# A helical minibinder meets hydroxyacylglutathione hydrolase

A tryptophan on a helix of hydroxyacylglutathione hydrolase from Selenomonadaceae offers a broad aromatic surface for another protein to lean on. Here a 79-residue minibinder gathers side chains around that ring and reaches across the neighbouring loops. Every structure and outcome below is computed, and none comes from a measurement.

Target sequence: MIECVTVGDMIPTNSFFYIDDETKHGFLIDAGAEGDRLAAHAKERGWTIERLLLTHCHFDHIGGVNDFLRHISCPVCAAEDSPRYYSDPRWNLSLWGGGAVTLSDVKTFADRAVITLAANPAMTLEVRYTPGHTTDSCIFYAARDRAAFVGDTIFCASVGRTDFPGGDTRALWDSIAREVFTLPPDTILYSGHTEETTVGAEMARYRR

Starting binder: MTEEEKARELFREQVEFMRRLAGIDTSSYREEDLSDAEAIQAFIERKRALFALGVFVAQGLGPLLSPERKEEYERLKRE

A model of the two together, with the target as the first chain:
Amino acid sequence: MIECVTVGDMIPTNSFFYIDDETKHGFLIDAGAEGDRLAAHAKERGWTIERLLLTHCHFDHIGGVNDFLRHISCPVCAAEDSPRYYSDPRWNLSLWGGGAVTLSDVKTFADRAVITLAANPAMTLEVRYTPGHTTDSCIFYAARDRAAFVGDTIFCASVGRTDFPGGDTRALWDSIAREVFTLPPDTILYSGHTEETTVGAEMARYRR
Amino acid sequence: MTEEEKARELFREQVEFMRRLAGIDTSSYREEDLSDAEAIQAFIERKRALFALGVFVAQGLGPLLSPERKEEYERLKRE
Repeated sequence: MIECVTVGDMIPTNSFFYIDDETKHGFLIDAGAEGDRLAAHAKERGWTIERLLLTHCHFDHIGGVNDFLRHISCPVCAAEDSPRYYSDPRWNLSLWGGGAVTLSDVKTFADRAVITLAANPAMTLEVRYTPGHTTDSCIFYAARDRAAFVGDTIFCASVGRTDFPGGDTRALWDSIAREVFTLPPDTILYSGHTEETTVGAEMARYRR
Repeated sequence: MTEEEKARELFREQVEFMRRLAGIDTSSYREEDLSDAEAIQAFIERKRALFALGVFVAQGLGPLLSPERKEEYERLKRE
């Protein structure tokens, strides 16, 4: 099952629980704020969070990680380029927007890594690097559920901006074409800030 | 660099980001009005909400803000 919890008092940001219904084990994708609330949400439902996965390390996607980890201990994982963001409040924008935030002890995954749920190996997430909004941006494709967690790469009816540090407009559109628009058209896209959409709907919007 | 020089560099960077990334009118933000490093740090902190909301609105995501946050953004722009 996939459940969205929108967090952040000022800037609404989506966090996603991806949970195997049989084992109650799963993943948390992004923790932008309210880490105590996200942890309580999982505990109240009897969920075991095997990993916290980051689509990218801007402050509104990582701002709740440290608070979450005070209640639920699990590995935090992100793309290989993520240290330049999570270690630097200027690069992750927290210096200017939310108050300085950094992370430590983040494990990295490579492009095309397959993240497997230990409790049920049939449940996997394929990592696809999507630089453009940030250099550390990635999406997680859940083939079993025909869904992708896309962070700020692509939204319903728009795409991530590319004018922050590390942004690149050409890279963003190359990434979307290569990694998002090649997924099955009925794939549901779960973004960092908007309601869900599908690959097919967004392809039709940007057809050239 | 001294602490004051570092703080003034941060001020210039924040003002540039507010103008370029959030489209905020920064013409009234004058470095000479800030007497020391402590005053500069207070300015940076005071402007965080305006910057965060401005970036979100400039990205075209403003319709996703609550009515209260939309009203706060307009108020902060006038200050």

The binder's first and second helices surround the tryptophan, target Trp96. Its second and third helices meet the target loop from Asp9 to Pro12, while other contacts reach target Arg161, Phe164 and His193. Each candidate is compared with the parent sequence, meaning the best design so far.

## Helix 1 and the Arg161 loop

The first candidate swaps leucine 21 to arginine in helix 1 and phenylalanine 51 to tryptophan in helix 2. Computed binding goes down sharply. In the parent, Leu21 rests against target Asp163 and Phe164, and Phe51 against target Trp96, but the variant cannot be placed reliably. A positive charge near target Arg161 or crowding by the larger ring could be responsible.

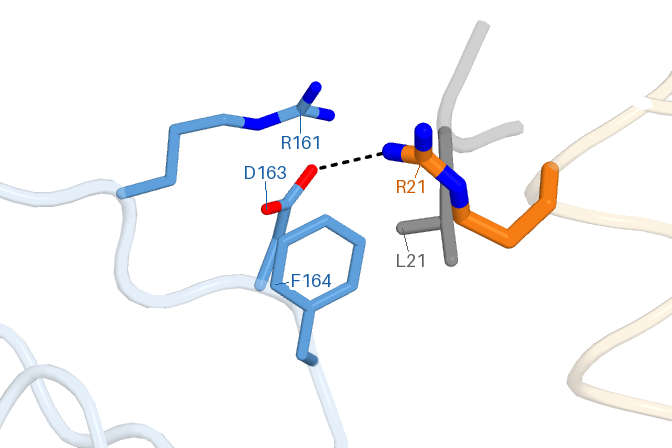
Leucine 21 to arginine near target Arg161, Asp163 and Phe164, with the old side chain gray, the new one orange and target residues blue. Only one of the repeated predictions is pictured each time, with dashes for its possible hydrogen bonds; a bond that most other predictions lack is treated as absent in the text.

Swapping phenylalanine 17 to alanine and leucine 21 to tyrosine, both in helix 1, is predicted to strengthen binding. Ala17 still touches target Trp96. Tyr21 keeps its backbone hydrogen bond to target Arg161 and its contact with Phe164, trading Asp163 for Pro165. Binder Gln14 also gains a hydrogen bond to the Trp96 backbone. Removing one ring may make room for another a turn away, though neither swap is tested alone. Both enter the parent sequence.

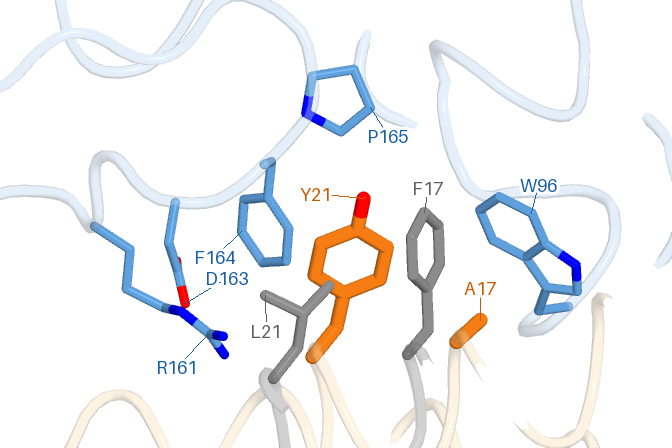
Phenylalanine 17 to alanine and leucine 21 to tyrosine, with target Trp96, Arg161, Phe164 and Pro165.

With leucine 10 to glutamine and tyrosine 21 to methionine, the design underperforms in silico. Leu10, in helix 1, only grazes target Arg90 and Leu95, and glutamine finds no lasting partner. Met21 reaches target Leu93 and Trp96 but leaves Pro165. Aromatic rings often stack well on proline, which may be what methionine lacks.

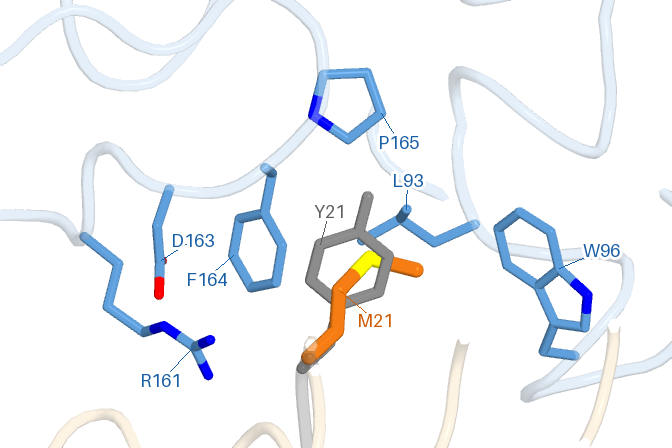
Tyrosine 21 to methionine, with target Leu93, Trp96, Phe164 and Pro165.

## Helix 2 and the turn facing Phe155

Pairing leucine 10 to tyrosine with glutamine 59 to histidine is predicted to weaken binding greatly. Tyr10 gains packing and a hydrogen bond with target Leu95. At the end of helix 2, Gln59 hydrogen-bonds to the backbone of target Val159 and Arg161, whereas histidine keeps only the Val159 bond. Binder Leu61 also loses target Phe155. A rigid ring may follow this backbone less well than a flexible amide.

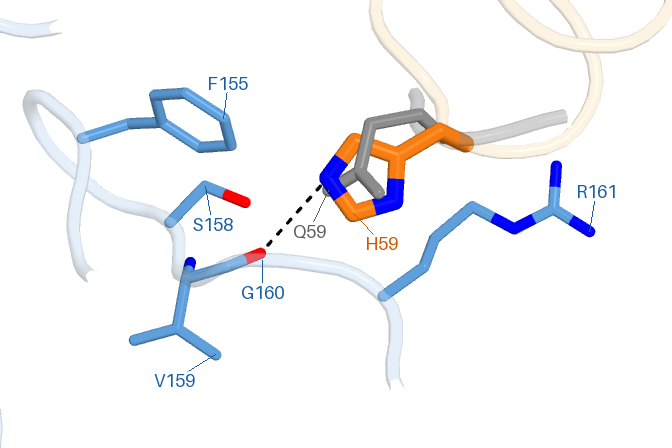
Glutamine 59 to histidine, with target Phe155, Val159, Gly160 and Arg161.

The calculation strongly disfavors phenylalanine 51 to tyrosine combined with leucine 61 to histidine. Tyr51 retains target Trp96 and Gly97, and His61, in the loop after helix 2, retains target Phe155 and His193. The losses lie elsewhere: binder Gln14 gives up its bond to Trp96, and binder Gln59 its Phe155 contact and Arg161 bond. Added polarity may subtly disturb the fit.

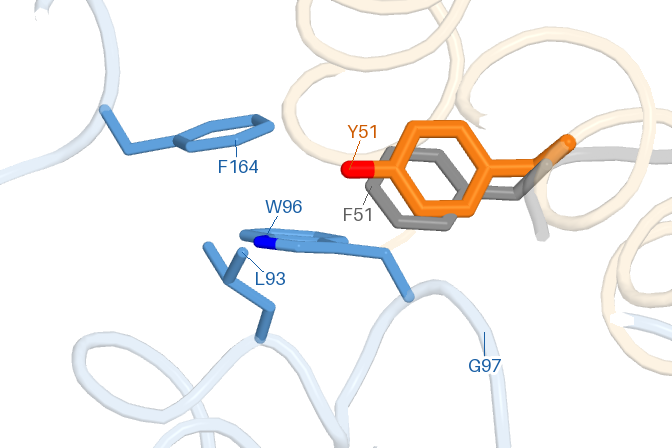
Phenylalanine 51 to tyrosine, with target Leu93, Trp96, Gly97 and Phe164.

A candidate carrying glutamine 59 to tryptophan and leucine 61 to glutamine is expected to be a much weaker binder. Trp59 lies along target Phe155, Gly160 and Arg161 but lacks the hydrogen bond to Arg161. Gln61 leaves target Phe155 and His193 and merely brushes Ser158. The extra bulk apparently cannot make up for these losses.

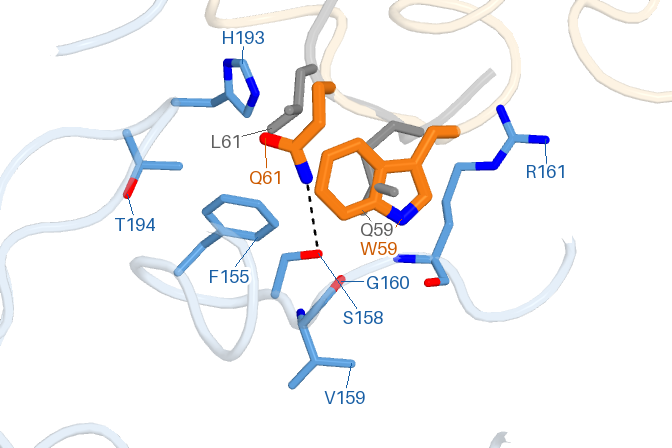
Glutamine 59 to tryptophan and leucine 61 to glutamine, with target Phe155, Ser158, Arg161 and His193.

Computed binding goes down with glutamine 59 to methionine and leucine 61 to proline. Met59 turns to target His193, abandoning glutamine's hydrogen bonds, and Pro61 touches target Ser158 instead of Phe155 and His193. Methionine may partly cover the surface that leucine vacates, which could explain the milder decline.

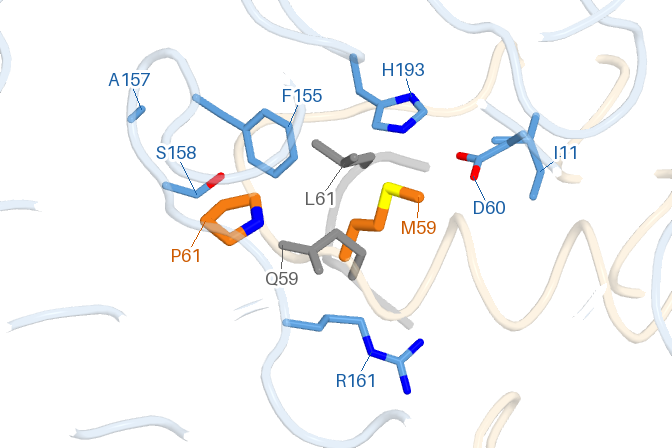
Glutamine 59 to methionine and leucine 61 to proline, with target Phe155, Ser158, Arg161 and His193.

Next come leucine 53 to serine and glutamine 59 to asparagine, a helix 2 pair that underperforms badly in silico. Ser53 loses leucine's hold on target Met10. The binder shifts, and Asn59 meets target His133 and hydrogen-bonds to Asp152, while the binder's loop loses contacts with target Phe155 and Thr194. Either the lost nonpolar packing or the shorter amide could prompt the move.

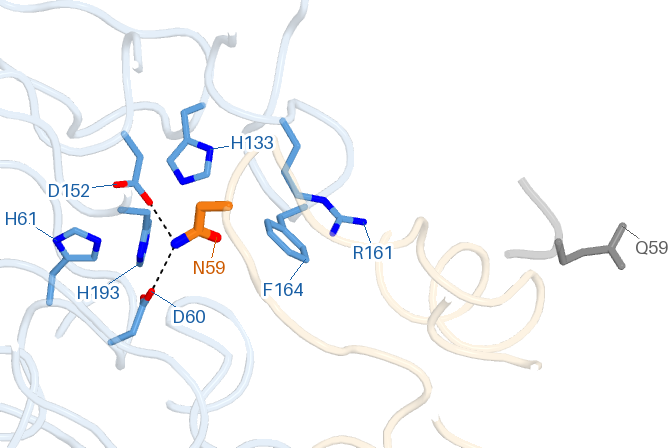
Glutamine 59 to asparagine, with the old binder laid onto the new pose near target His133, Asp152 and Arg161.

## Around Phe164 and His193

Changing tyrosine 21 to phenylalanine and phenylalanine 56 to tyrosine is predicted to weaken binding. Phe21 preserves tyrosine's contacts. In helix 2, Tyr56 stays on target Ile11 and Pro12 but loses His193, and binder Leu61 slips off target Phe155. This suggests the added hydroxyl fits poorly, although the one removed from position 21 may also matter.

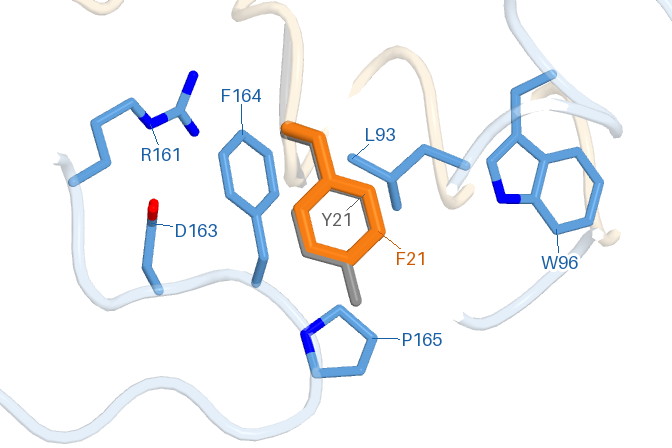
Tyrosine 21 to phenylalanine, with target Arg161, Phe164 and Pro165.

Computed binding falls steeply for tyrosine 21 to leucine with leucine 61 to asparagine. Leu21 keeps target Phe164 but misses Pro165. Asn61 leaves target Phe155 and only skims His193 and Thr194, and binder Gln14 and Gln59 lose their hydrogen bonds to the target backbone. Thinner packing at both sites may loosen the wider interface.

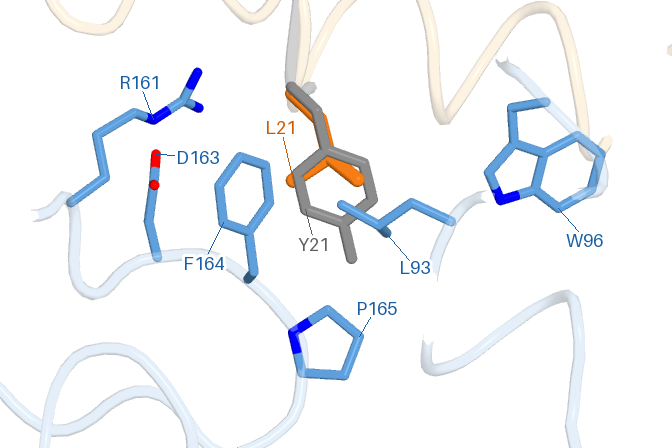
Tyrosine 21 to leucine, with target Trp96, Arg161, Phe164 and Pro165.

Phenylalanine 56 to asparagine together with leucine 61 to valine is heavily disfavored by the calculation. The parent residues jointly cover target Ile11, Pro12, Phe155 and His193. No dependable arrangement emerges for the variant, plausibly because the smaller side chains leave this largely nonpolar patch unfilled.

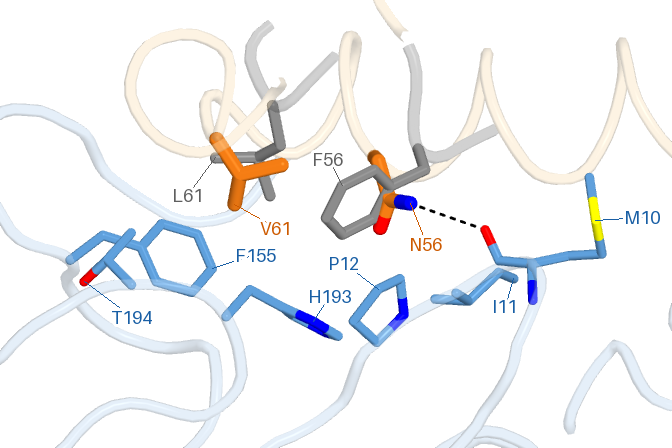
Phenylalanine 56 to asparagine and leucine 61 to valine, with target Ile11, Pro12, Phe155 and His193.

## The Trp96 helix and the Met10 loop

Swapping glutamate 13 to tyrosine and leucine 53 to glutamate gives what is expected to be a far weaker binder. The first swap removes helix 1's salt bridge to target Arg90, and the second puts a charge where leucine meets target Met10. Either could be costly, but the modelled complex is too uncertain to show new contacts.

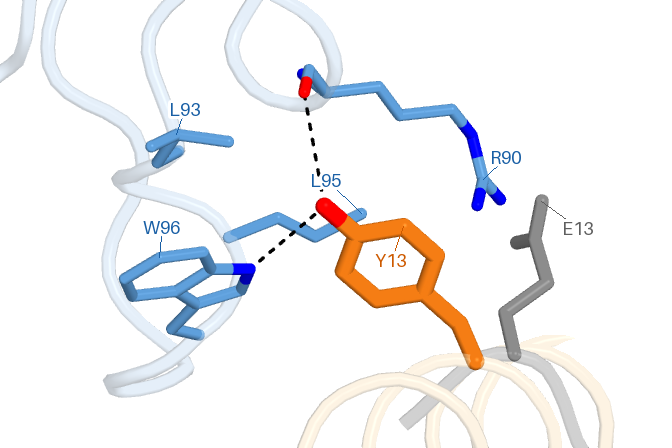
Glutamate 13 to tyrosine, with target Arg90, Leu95 and Trp96.

Leucine 61 to isoleucine plus arginine 69 to histidine underperforms by a wide margin in silico. Ile61 keeps target Phe155 and His193 and adds Thr194. In helix 3, His69 exchanges target Met10 for Pro12 and a hydrogen bond to the Asp9 backbone. These contacts do not explain so large a drop.

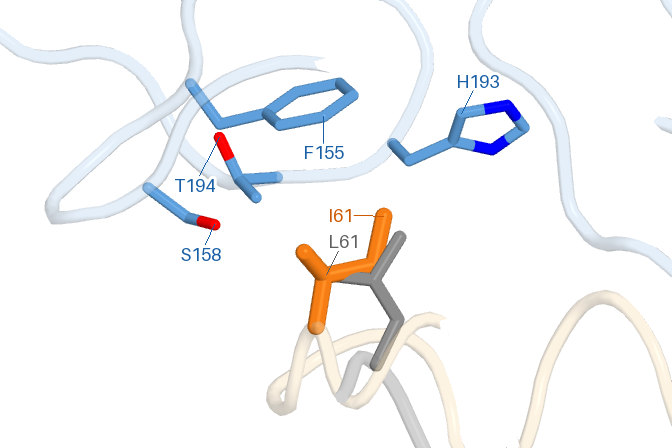
Leucine 61 to isoleucine, with target Phe155, His193 and Thr194.

Computed binding is essentially unchanged by arginine 48 to asparagine and glutamate 72 to aspartate. Asn48, in helix 2, still lies against target Trp96 and Gly97, with Gly98 replacing Gly99. Asp72, in helix 3, no longer holds target Met10, and binder Gln14 loses its bond to Trp96. The longer side chains seem dispensable, but the parent sequence stays as it is.

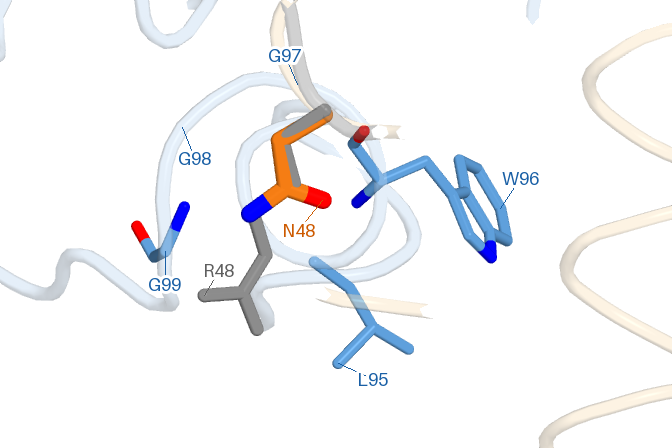
Arginine 48 to asparagine, with target Trp96, Gly97, Gly98 and Gly99.

Trimming leucine 10 to alanine and tyrosine 21 to serine is predicted to weaken binding severely. The variant has no trustworthy placement. Since Leu10 hardly reaches the target, losing the ring against target Phe164 and Pro165 seems the likelier cause.

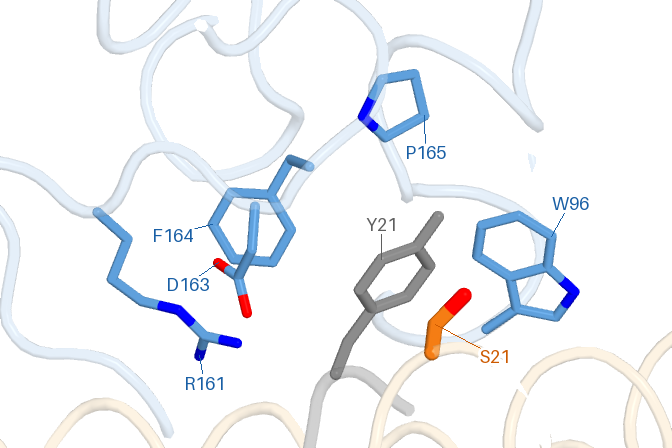
Tyrosine 21 to serine, with the variant laid onto the earlier design's pose near target Arg161, Phe164 and Pro165.

With alanine 52 to serine and valine 55 to isoleucine, the design outperforms the parent in silico. Both positions sit in helix 2. Ser52 keeps target Ile11 and adds Met10. Ile55 preserves valine's backbone hydrogen bond to target Arg161 and its contact with Phe164, while also reaching target Ile11 and Phe59. These slightly larger side chains may fill spare room, and they are carried forward together.

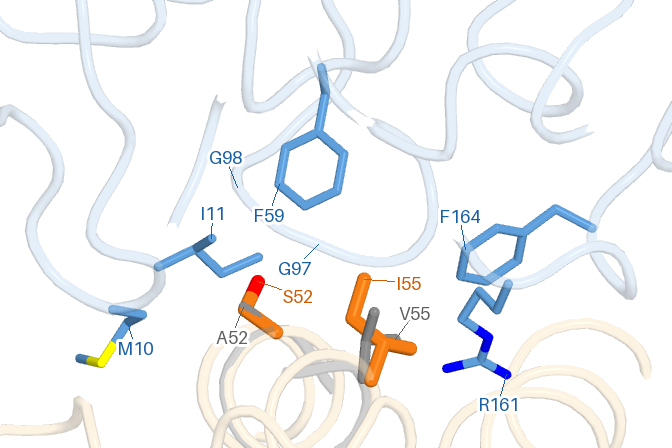
Alanine 52 to serine and valine 55 to isoleucine, with target Met10, Ile11, Phe59 and Phe164.

## The whole interface

The best design combines phenylalanine 17 to alanine, leucine 21 to tyrosine, alanine 52 to serine and valine 55 to isoleucine. It is expected to be a much stronger binder than the start, and its interface is predicted with confidence.

Final binder: MTEEEKARELFREQVEAMRRYAGIDTSSYREEDLSDAEAIQAFIERKRALFSLGIFVAQGLGPLLSPERKEEYERLKRE

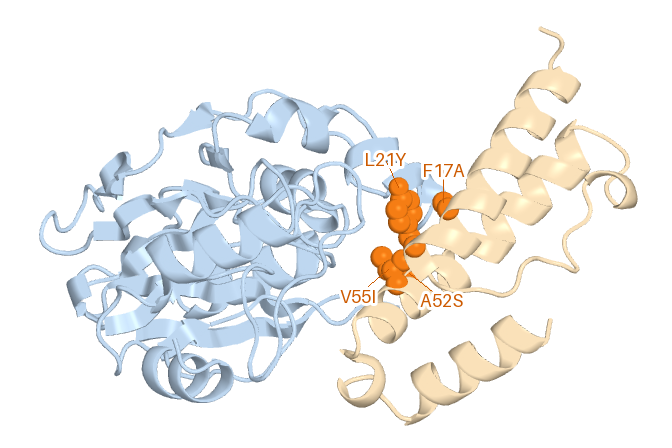
The final complex, with the target pale blue, the binder pale orange and side chains that differ from the start as orange spheres.

Because the swaps come in pairs, preferences at single positions are inferences. On binder helix 1, the predictions favor tyrosine at 21 against target Phe164 and Pro165, alongside a small residue at 17. They retain binder Glu13 opposite target Arg90, and binder Gln14 and Phe51 around target Trp96.

On helix 2 and the following loop, they favor serine at 52, nonpolar Leu53, Ile55 and Phe56 over the target's Met10 loop, glutamine at 59 beside target Arg161, and leucine at 61 against target Phe155 and His193. Binder positions 48 and 72 appear more forgiving. The calculations argue against small or charged residues at 21, polar replacements at 53, 56 or 61, and even look-alike substitutes for Gln59 and Leu61.